The site considered here, on the MIF-like protein mif-2 from Ostreidae, poses a problem of mixed chemistry. Acidic and basic side chains lie among small nonpolar residues and a methionine, spread over helices and loops. A binder must cover the nonpolar parts while compensating any polar groups from which it strips water.

Target sequence: MPMVFVYTNLKDEMVAADFEVRTSRCISEVLNKPKEKITILLNTGSRLCRNEDPSPCVLVQIHSIGVFDADRNPGYTGKFLEFFSNTLNIPKSRVSLMYQPIEAFMIGAV

The starting design was a helical minibinder of 65 residues: MTIKEQLASLRMRIRENLRIVRGEPGTPDDPEIRARARRAIRALRRLYREAVAEARRQGVDPRPQ

Structure prediction before any mutation:
């Protein structure tokens, strides 16, 4: 069950109305996970500053089981940088990605 | 971002939201997302008008290429 947190200082109207759906599709394709098991949280309007620069940027935390390691992560990075840069219309250098491998026991599901 | 780049970005965002409102293929069929898209279009059109005025003050042609 991938859980993805997206924080941006872009105002809500500057982010596509279907951003969460588009992001779910991207996560599903890149990580080979079913869309029905993906949760996307979008936080617009955050007070976010990167490299002492408050211009448009995004921080993305991606939690998932069994997909993240040093060998595979660089391949994901290229695809995610392209997606978030194009979808949010910000330079790739303003996209920050954080991969968090997790275990099934860490997810509280009923 | 230059004023020309800002104008292009706003036009692109308006077009993306219009596709959602129109129910074009590949867009979600969801009333809440369509409502969000309609609100975004109103806000974006306001921003576009302001950006056009700013381009004219800078002596930049605001029209699309």
């Amino acid at each position: 069950m991938p859980m993805v947190f997206v924080y941006t200082n872009l105002k809500d109207e500057m982010v596509a109305a279907d951003f969460e759906v588009r992001t779910s599709r991207c996560i599903s394709e890149v990580l080979n996970k079913p869309k029905e098991k993906i949760t996307i949280l979008l936080n617009t309007g955050s007070r976010l500053c990167r490299n002492e620069d408050p211009s448009p940027c995004v921080l993305v935390q991606i939690h998932s089981i069994g997909v993240f390691d040093a060998d595979r992560n660089p391949g994901y990075t290229g695809k995610f940088l392209e997606f978030f840069s194009n979808t949010l219309n910000i330079p790739k250098s303003r996209v920050s990605l954080m991969y968090q491998p997790i275990e099934a026991f860490m997810i509280g599901a009923v | 971002m230059t004023i020309k780049e800002q104008l292009a970005s706003l036009r692109m965002r308006i077009r993306e939201n219009l596709r959602i409102v129109r129910g074009e293929p590949g867009t979600p069929d969801d009333p809440e997302i369509r409502a969000r898209a309609r609100r975004a279009i109103r806000a974006l059109r306001r921003l576009y008008r302001e950006a056009v005025a700013e381009a004219r003050r800078q002596g930049v042609d605001p029209r699309p290429q």

Every structure and binding outcome described here was computed, and none was measured. Each step made one or more changes to the current lead, the best binder up to that point.

## Step 1: Ile33Val

Ile33, in the binder's second helix, rested against target Ala17 and Asp18. Relative to the starting design, Ile33Val was predicted to bind worse, and it was dropped. Valine reached the same two residues, while binder Arg13 no longer lay close to target Arg22. These contacts did not explain the loss, although the smaller side chain may have covered the target loop less fully.

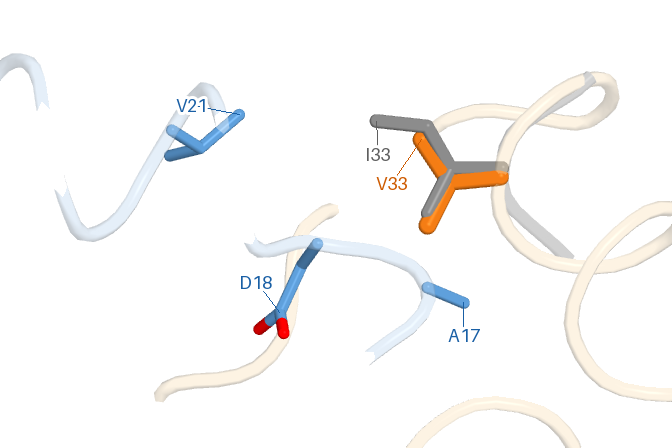
Ile33Val near target Ala17, Asp18 and Val21, with the old side chain in gray, the new one in orange and target residues in blue. Only one of the repeated predictions is pictured each time, with dashes for its possible hydrogen bonds; the discussion ignores those that don't recur across predictions.

## Step 2: Ala40Asn

Ala40, further along the second helix, only grazed target Glu13. The Ala40Asn variant was predicted to bind more strongly, and it became the current lead.

Asparagine packed against Glu13 and hydrogen-bonded to the backbone of target Val15. Binder Asn17 gained a bond to the backbone of target Ala17. Binder Arg13 switched a backbone bond from target Thr87 to Leu88 and left the vicinity of the like-charged target Arg22. A short amide is well suited to pairing with exposed loop backbone, which plausibly accounted for the gain.

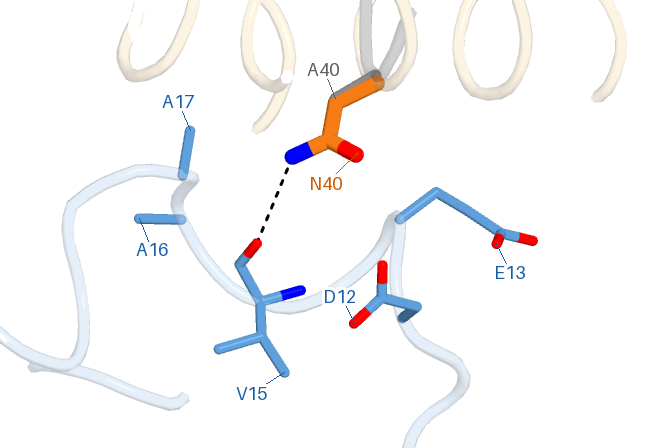
Ala40Asn beside target Glu13, Val15 and Ala17.

## Step 3: Ile20Val/Arg36Ser/Leu44Phe

Ile20, in the first helix, lay against target Ala17 and Asp18. In the second helix, Arg36 met target Ala17 and Leu44 met target Glu13. For predicted binding, the three changes were highly detrimental and were discarded. No reliable complex emerged. Shortening two side chains over the loop while enlarging a third may have spoiled the fit, but their effects could not be separated.

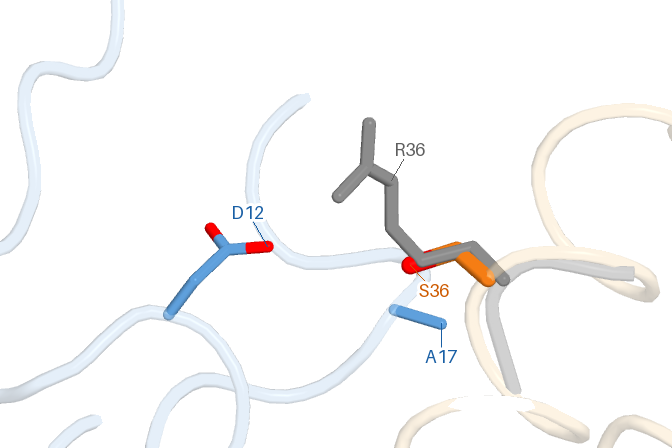
Arg36Ser near target Asp12 and Ala17, with the variant superposed on the earlier design's pose.

## Step 4: Arg13Lys/Ala43Leu/Leu44Ser

Arg13, in the first helix, packed against target Met14 and hydrogen-bonded to the backbones of Met14 and Leu88. Binder Ala43 and Leu44 both touched target Glu13. After these changes, the binder was predicted to hold the target far more loosely than the current lead, which was retained. Its placement became uncertain. Lysine keeps the charge but lacks arginine's broad array of hydrogen-bond donors, one possible cause alongside the reshaped surface facing Glu13.

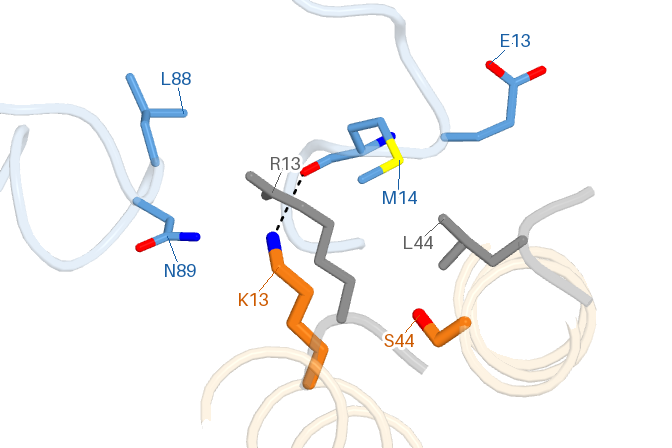
Arg13Lys and Leu44Ser with target Glu13, Met14, Leu88 and Asn89.

## Step 5: Asn17Leu

Asn17, in the first helix, formed a hydrogen bond to the backbone of target Ala17. The model suggested that Asn17Leu left affinity much lower than before, and the change was rejected. The variant had no dependable binding arrangement. Leucine may have crowded the loop or shielded polar backbone groups without offering them a partner.

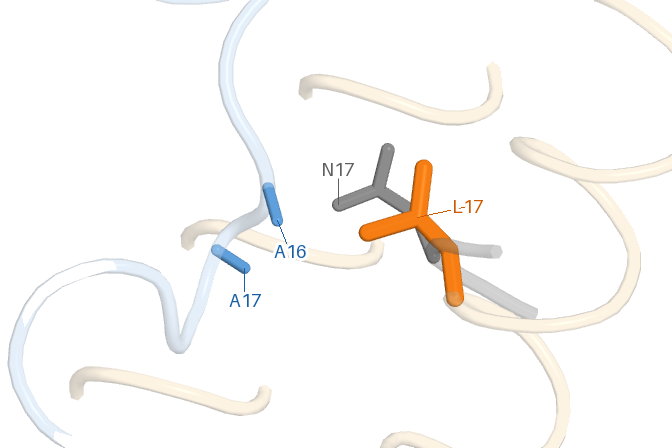
Asn17Leu next to target Ala16 and Ala17.

## Step 6: Arg13Val/Leu44Tyr/Leu47Gly

Binder Arg13 bridged the backbones of target Met14 and Leu88. In the second helix, Leu44 leaned on target Glu13, and Leu47 brushed Glu13 and Met14. With these changes, the binder was expected to bind far less avidly, so the lead stood. The complex could not be modelled with confidence. Valine cannot reproduce arginine's side-chain bonds and glycine tends to destabilize helices, but the tyrosine could also have contributed.

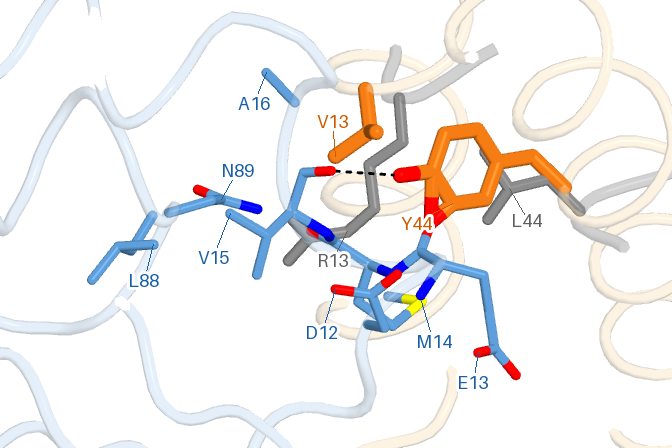
Leu44Tyr and Arg13Val with target Glu13, Met14 and Leu88.

## Step 7: Ile20His/Arg36Gln/Ala37Val

All three binder residues faced target Ala17. Ile20 and Arg36 packed against it, Ile20 also reached Asp18, and Ala37 made only marginal contact. Relative to the current lead, the variant was predicted to bind much worse and was set aside. No convincing docked structure was obtained. The surface over Ala17 may have been sensitive to shape and polarity, though no single change could be blamed.

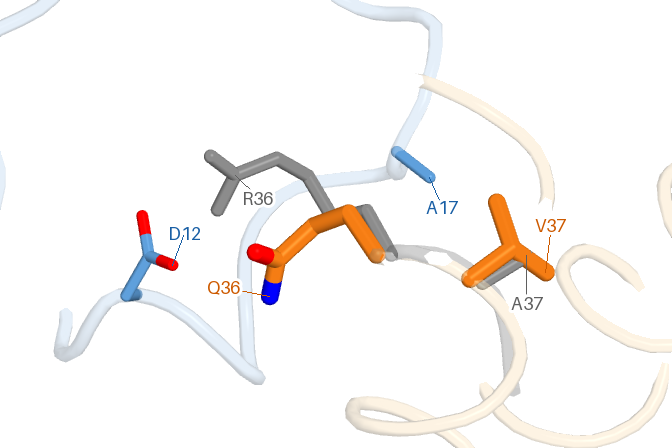
Arg36Gln and Ala37Val near target Asp12 and Ala17, overlaid on the earlier design's pose.

## Step 8: Met12His/Ala37Ser/Asn40His

Met12, in the first helix, lay against target Asn89, and binder Ala37 skimmed target Ala17. Binder Asn40 touched target Glu13 and bonded to the Val15 backbone. The variant was expected to bind less strongly and was not kept.

His12 made no stable contact, and Ser37 remained marginal. His40 hydrogen-bonded to the side chain and backbone of target Asp12 and packed against Asp12, Glu13 and Ala17, but lost the Val15 bond. Binder Asn17 and Ile20 let go of target Ala17, and a backbone bond from binder Gly26 to target Arg25 disappeared. The local gains apparently did not offset these losses.

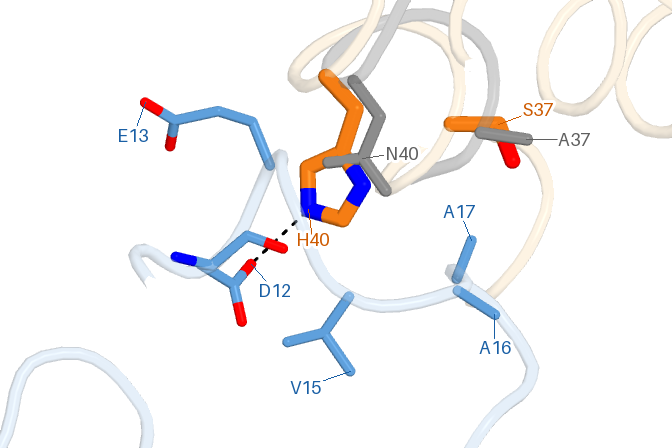
Asn40His and Ala37Ser with target Asp12, Glu13, Val15 and Ala17.

## Step 9: Glu16Ala/Ile33Lys/Arg36Met

Glu16, in the first helix, lightly touched target Arg22. Binder Ile33 covered target Ala17 and Asp18, and Arg36 adjoined Ala17. In terms of computed binding, the combination was severely detrimental and was abandoned. The binder found no well-defined position. All three changes altered charge, which may have upset both electrostatic pairing and nonpolar packing along the loop.

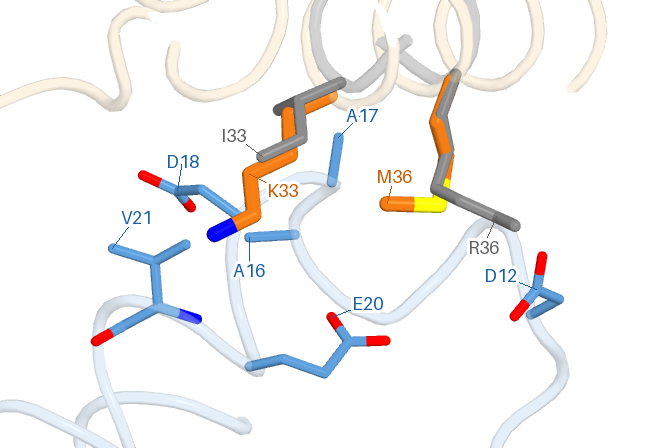
Arg36Met and Ile33Lys near target Ala17, Asp18 and Glu20, aligned to the earlier design's pose.

## Step 10: Asn17Ser

Binder Asn17 was hydrogen-bonded to the backbone of target Ala17. After Asn17Ser, the binder was expected to hold on about as tightly as the current lead, which stayed in place. Serine made no lasting contact, and binder Ile20 also lost touch with Ala17. The hydrogen bond therefore seemed dispensable, implying that the penalty for leucine in step 5 arose from its shape or hydrophobicity.

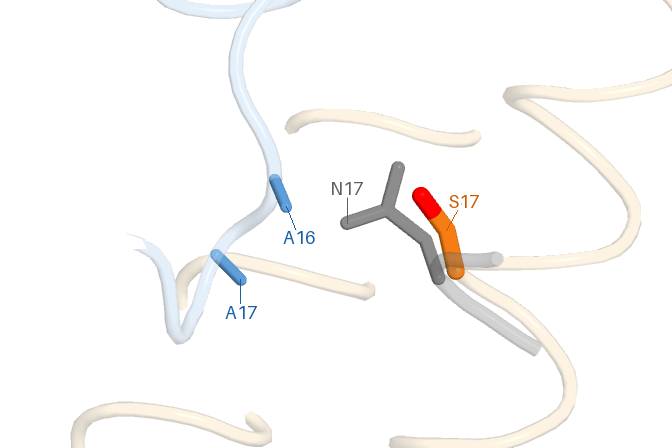
Asn17Ser next to target Ala16 and Ala17.

## Step 11: Glu16Thr/Asn17Ser/Leu44Ile

Binder Glu16 just reached target Arg22, Asn17 bonded to target Ala17, and Leu44 packed against target Glu13. The model suggested that these changes left affinity about where it was, and they were not adopted. Thr16 grazed target Ala16 and Arg22, Ser17 again had no persistent partner, and Ile44 brushed target Glu13 and Met14. Unless opposing effects cancelled, neither the acid at position 16 nor the exact shape of Leu44 was essential.

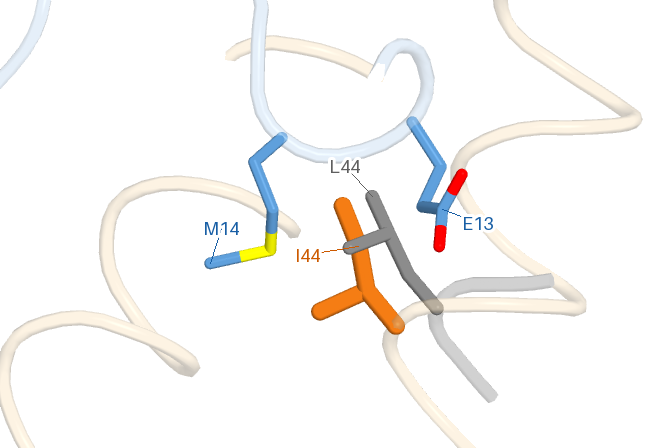
Leu44Ile beside target Glu13 and Met14.

## Step 12: Ser9Asn

Ser9, in the first helix, hydrogen-bonded to target Asn89. With Ser9Asn, the binder was predicted to bind much as before, and the lead was unchanged. Asparagine kept the bond to Asn89, so exchanging one small polar group for another apparently added little.

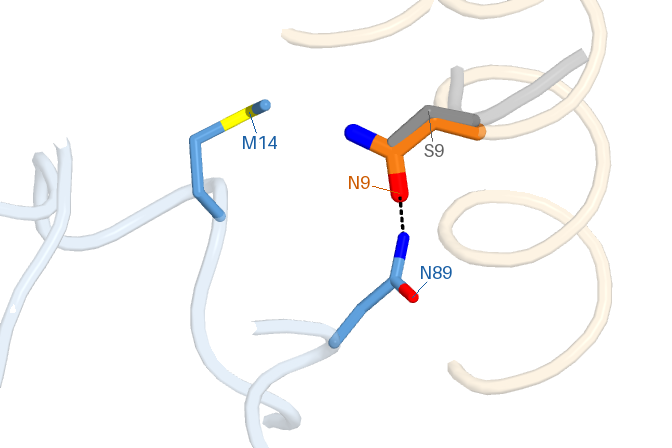
Ser9Asn near target Met14 and Asn89.

## Step 13: Arg13Ile/Glu16Leu/Ala37Val

Binder Arg13 engaged target Met14 and the Leu88 backbone, while Glu16 and Ala37 made faint contacts with target Arg22 and Ala17, respectively. Relative to the current lead, this variant was computed to bind far worse and went no further. Its orientation on the target was unresolved. Loss of the arginine's hydrogen bonds was a plausible cause, although Ala37Val had also been part of the unfavorable set in step 7.

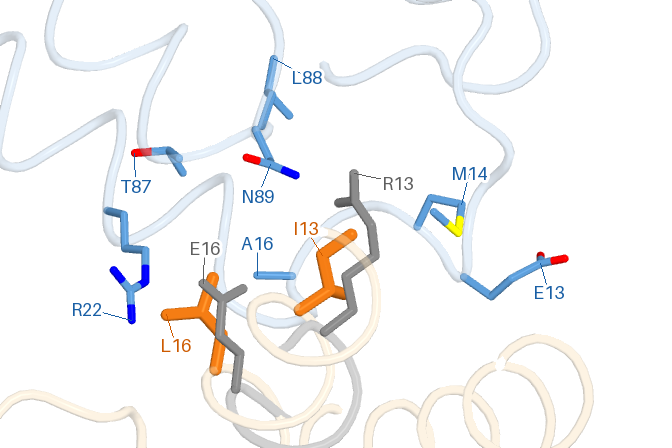
Arg13Ile and Glu16Leu with target Met14, Arg22 and Leu88.

## Step 14: Arg13Phe

Here binder Arg13, with its packing against target Met14 and its bonds to the Met14 and Leu88 backbones, was changed alone. The Arg13Phe variant was predicted to bind much less strongly, so arginine was retained. Phenylalanine packed against target Met14 and Asn89 but formed neither bond. Nonpolar contact alone seemed unable to replace a guanidinium group linking two stretches of backbone, consistent with the results for variants carrying Lys, Val or Ile here.

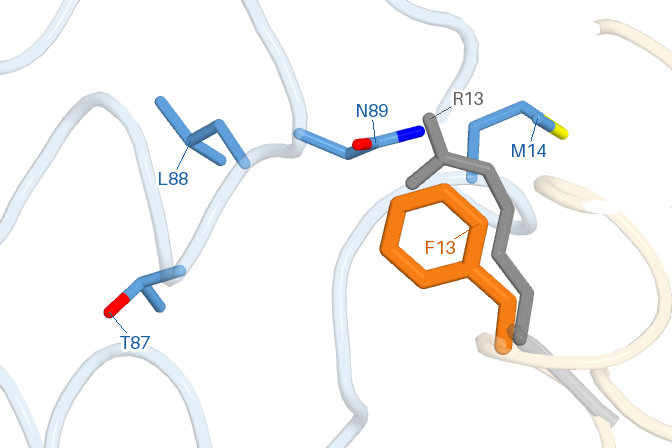
Arg13Phe among target Met14, Thr87, Leu88 and Asn89.

## Step 15: Met12Leu/Gly26Trp/Ile33Met

Binder Met12 touched target Asn89, and Ile33 sat over target Ala17 and Asp18. Gly26, in the loop between the helices, bonded through its backbone to target Arg25. For modelled binding, the set was strongly detrimental and was not carried forward. Leu12 and Trp26 preserved the earlier contacts, whereas Met33 kept Asp18 but traded Ala17 for target Val21. That shift may have mattered, as may strain from replacing a loop glycine.

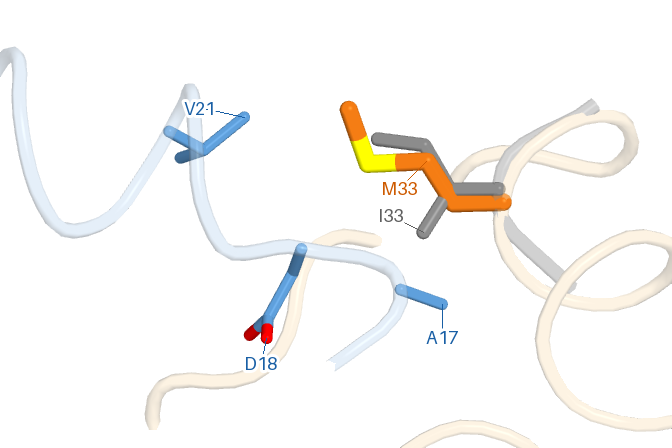
Ile33Met with target Ala17, Asp18 and Val21.

## Step 16: Pro28Trp

Pro28, in the binder's loop, nestled against target Asp18 and Val21. After Pro28Trp, the predicted hold on the target was far looser than that of the current lead, and proline was kept. Tryptophan touched Val21 but not Asp18. The compact proline ring probably fitted this surface better and may also have stiffened the loop.

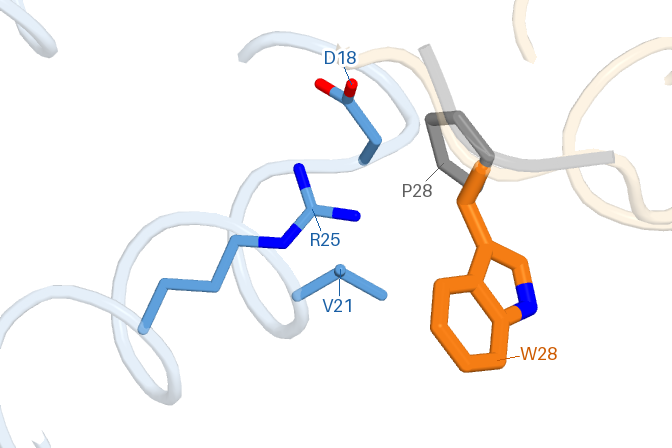
Pro28Trp near target Asp18, Val21 and Arg25.

## Step 17: Pro25Asp/Pro28Ile/Asn40Gln

In the binder's loop, Pro25 had no consistent target contact, while Pro28 met target Asp18 and Val21. Binder Asn40 engaged target Glu13 and the Val15 backbone. The model suggested that the changes left affinity much lower than before, and they were rejected.

Asp25 stayed unengaged, and Ile28, like Trp28, retained only Val21. Gln40 bonded to the backbones of target Asp12 and Val15 and packed against Glu13 and Ala17. Binder Arg13 gained a bond to the target Thr87 backbone, and Leu47 replaced Ala43 against target Glu13, but binder Asn17 and Ile20 lost target Ala17. Removing two loop prolines may have outweighed the added bonds, although glutamine was not tested alone.

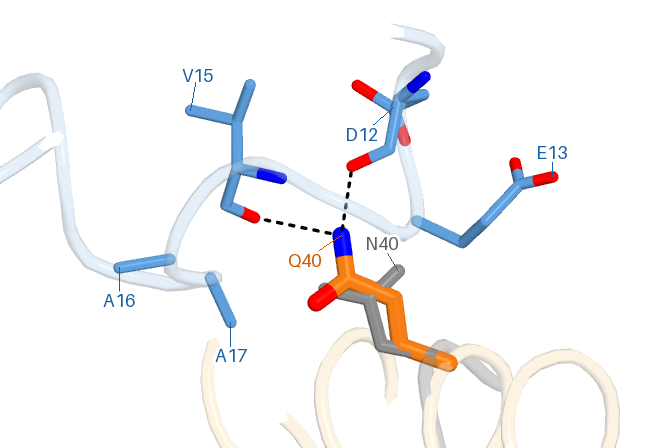
Asn40Gln with target Asp12, Glu13, Val15 and Ala17.

## Step 18: Gln6Leu/Ser9Ile/Leu10Ala

Early in the first helix, Gln6 had no regular partner, Ser9 bonded to target Asn89, and Leu10 packed against target Met14. With these changes, the binder was expected to bind far more avidly, and the variant became the current lead.

Leu6 and Ile9 both packed against Met14, Ile9 also met Asn89, and Ala10 made no sustained contact. Binder Met1 reached target Pro56, and binder Arg13 gained packing against target Val15 and Ala16. The Ser9 bond was lost, as were the contacts of binder Met12, Arg13 and Asn17 with target Asn89, Leu88 and Ala17, respectively. Better hydrophobic burial of Met14 was the likely benefit, but no one change could be credited.

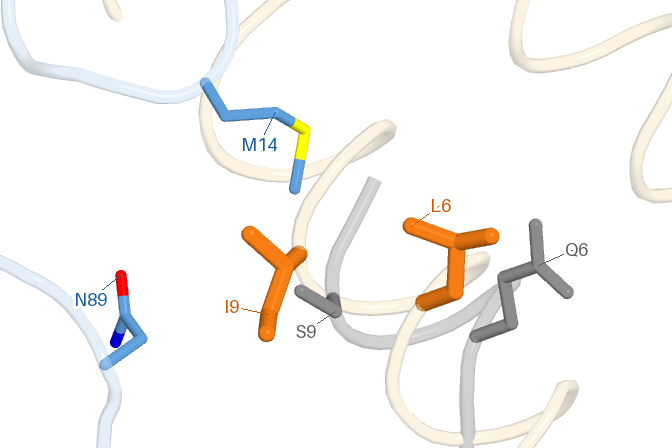
Ser9Ile and Gln6Leu beside target Met14 and Asn89.

## The resulting design

The best design carried Gln6Leu/Ser9Ile/Leu10Ala/Ala40Asn. It was predicted to bind far better than the starting design, with a confidently modelled interface.

Final sequence: MTIKELLAIARMRIRENLRIVRGEPGTPDDPEIRARARRNIRALRRLYREAVAEARRQGVDPRPQ

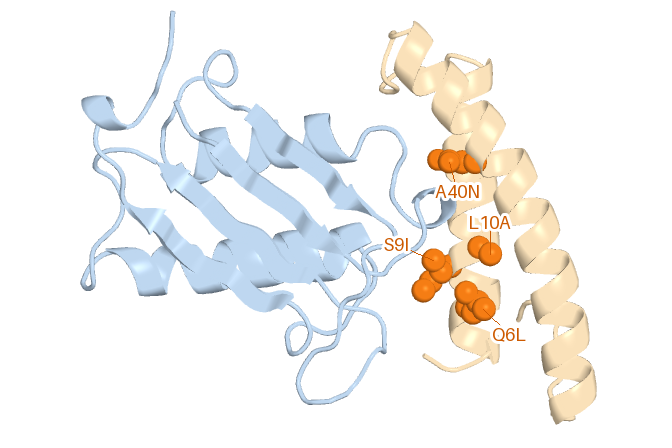
The whole final complex, with the target in pale blue, the binder in pale orange and side chains that differ from the start as orange spheres.

## What the target wants from a binder

The predictions favored aliphatic side chains around target Met14, supplied by binder Leu6 and Ile9 with a small Ala10 alongside. They also favored arginine at binder position 13. In the final model, it packed along target Met14, Val15 and Ala16 and hydrogen-bonded to Asn89 and the Met14 and Thr87 backbones. It lay near the like-charged target Arg22, which formed a salt bridge with binder Glu16, although that acid had seemed replaceable earlier.

Over target Ala17 and Asp18, the preferred binder residues were a rigid Pro28 and a nonpolar Ile33. Binder Arg36 also bonded to the Ala17 backbone but was never changed alone. Binder Asn40, Ala43 and Leu44 packed against target Glu13. A short amide was favored over alanine at position 40, even though its bond to target Val15 was not a feature of the final model.

The predictions argued against replacing binder Arg13 with a nonpolar residue, putting leucine at position 17, trimming Ile33 to valine or exchanging Pro28 for a bulky side chain. New hydrogen bonds did not ensure better predicted binding when packing elsewhere was lost.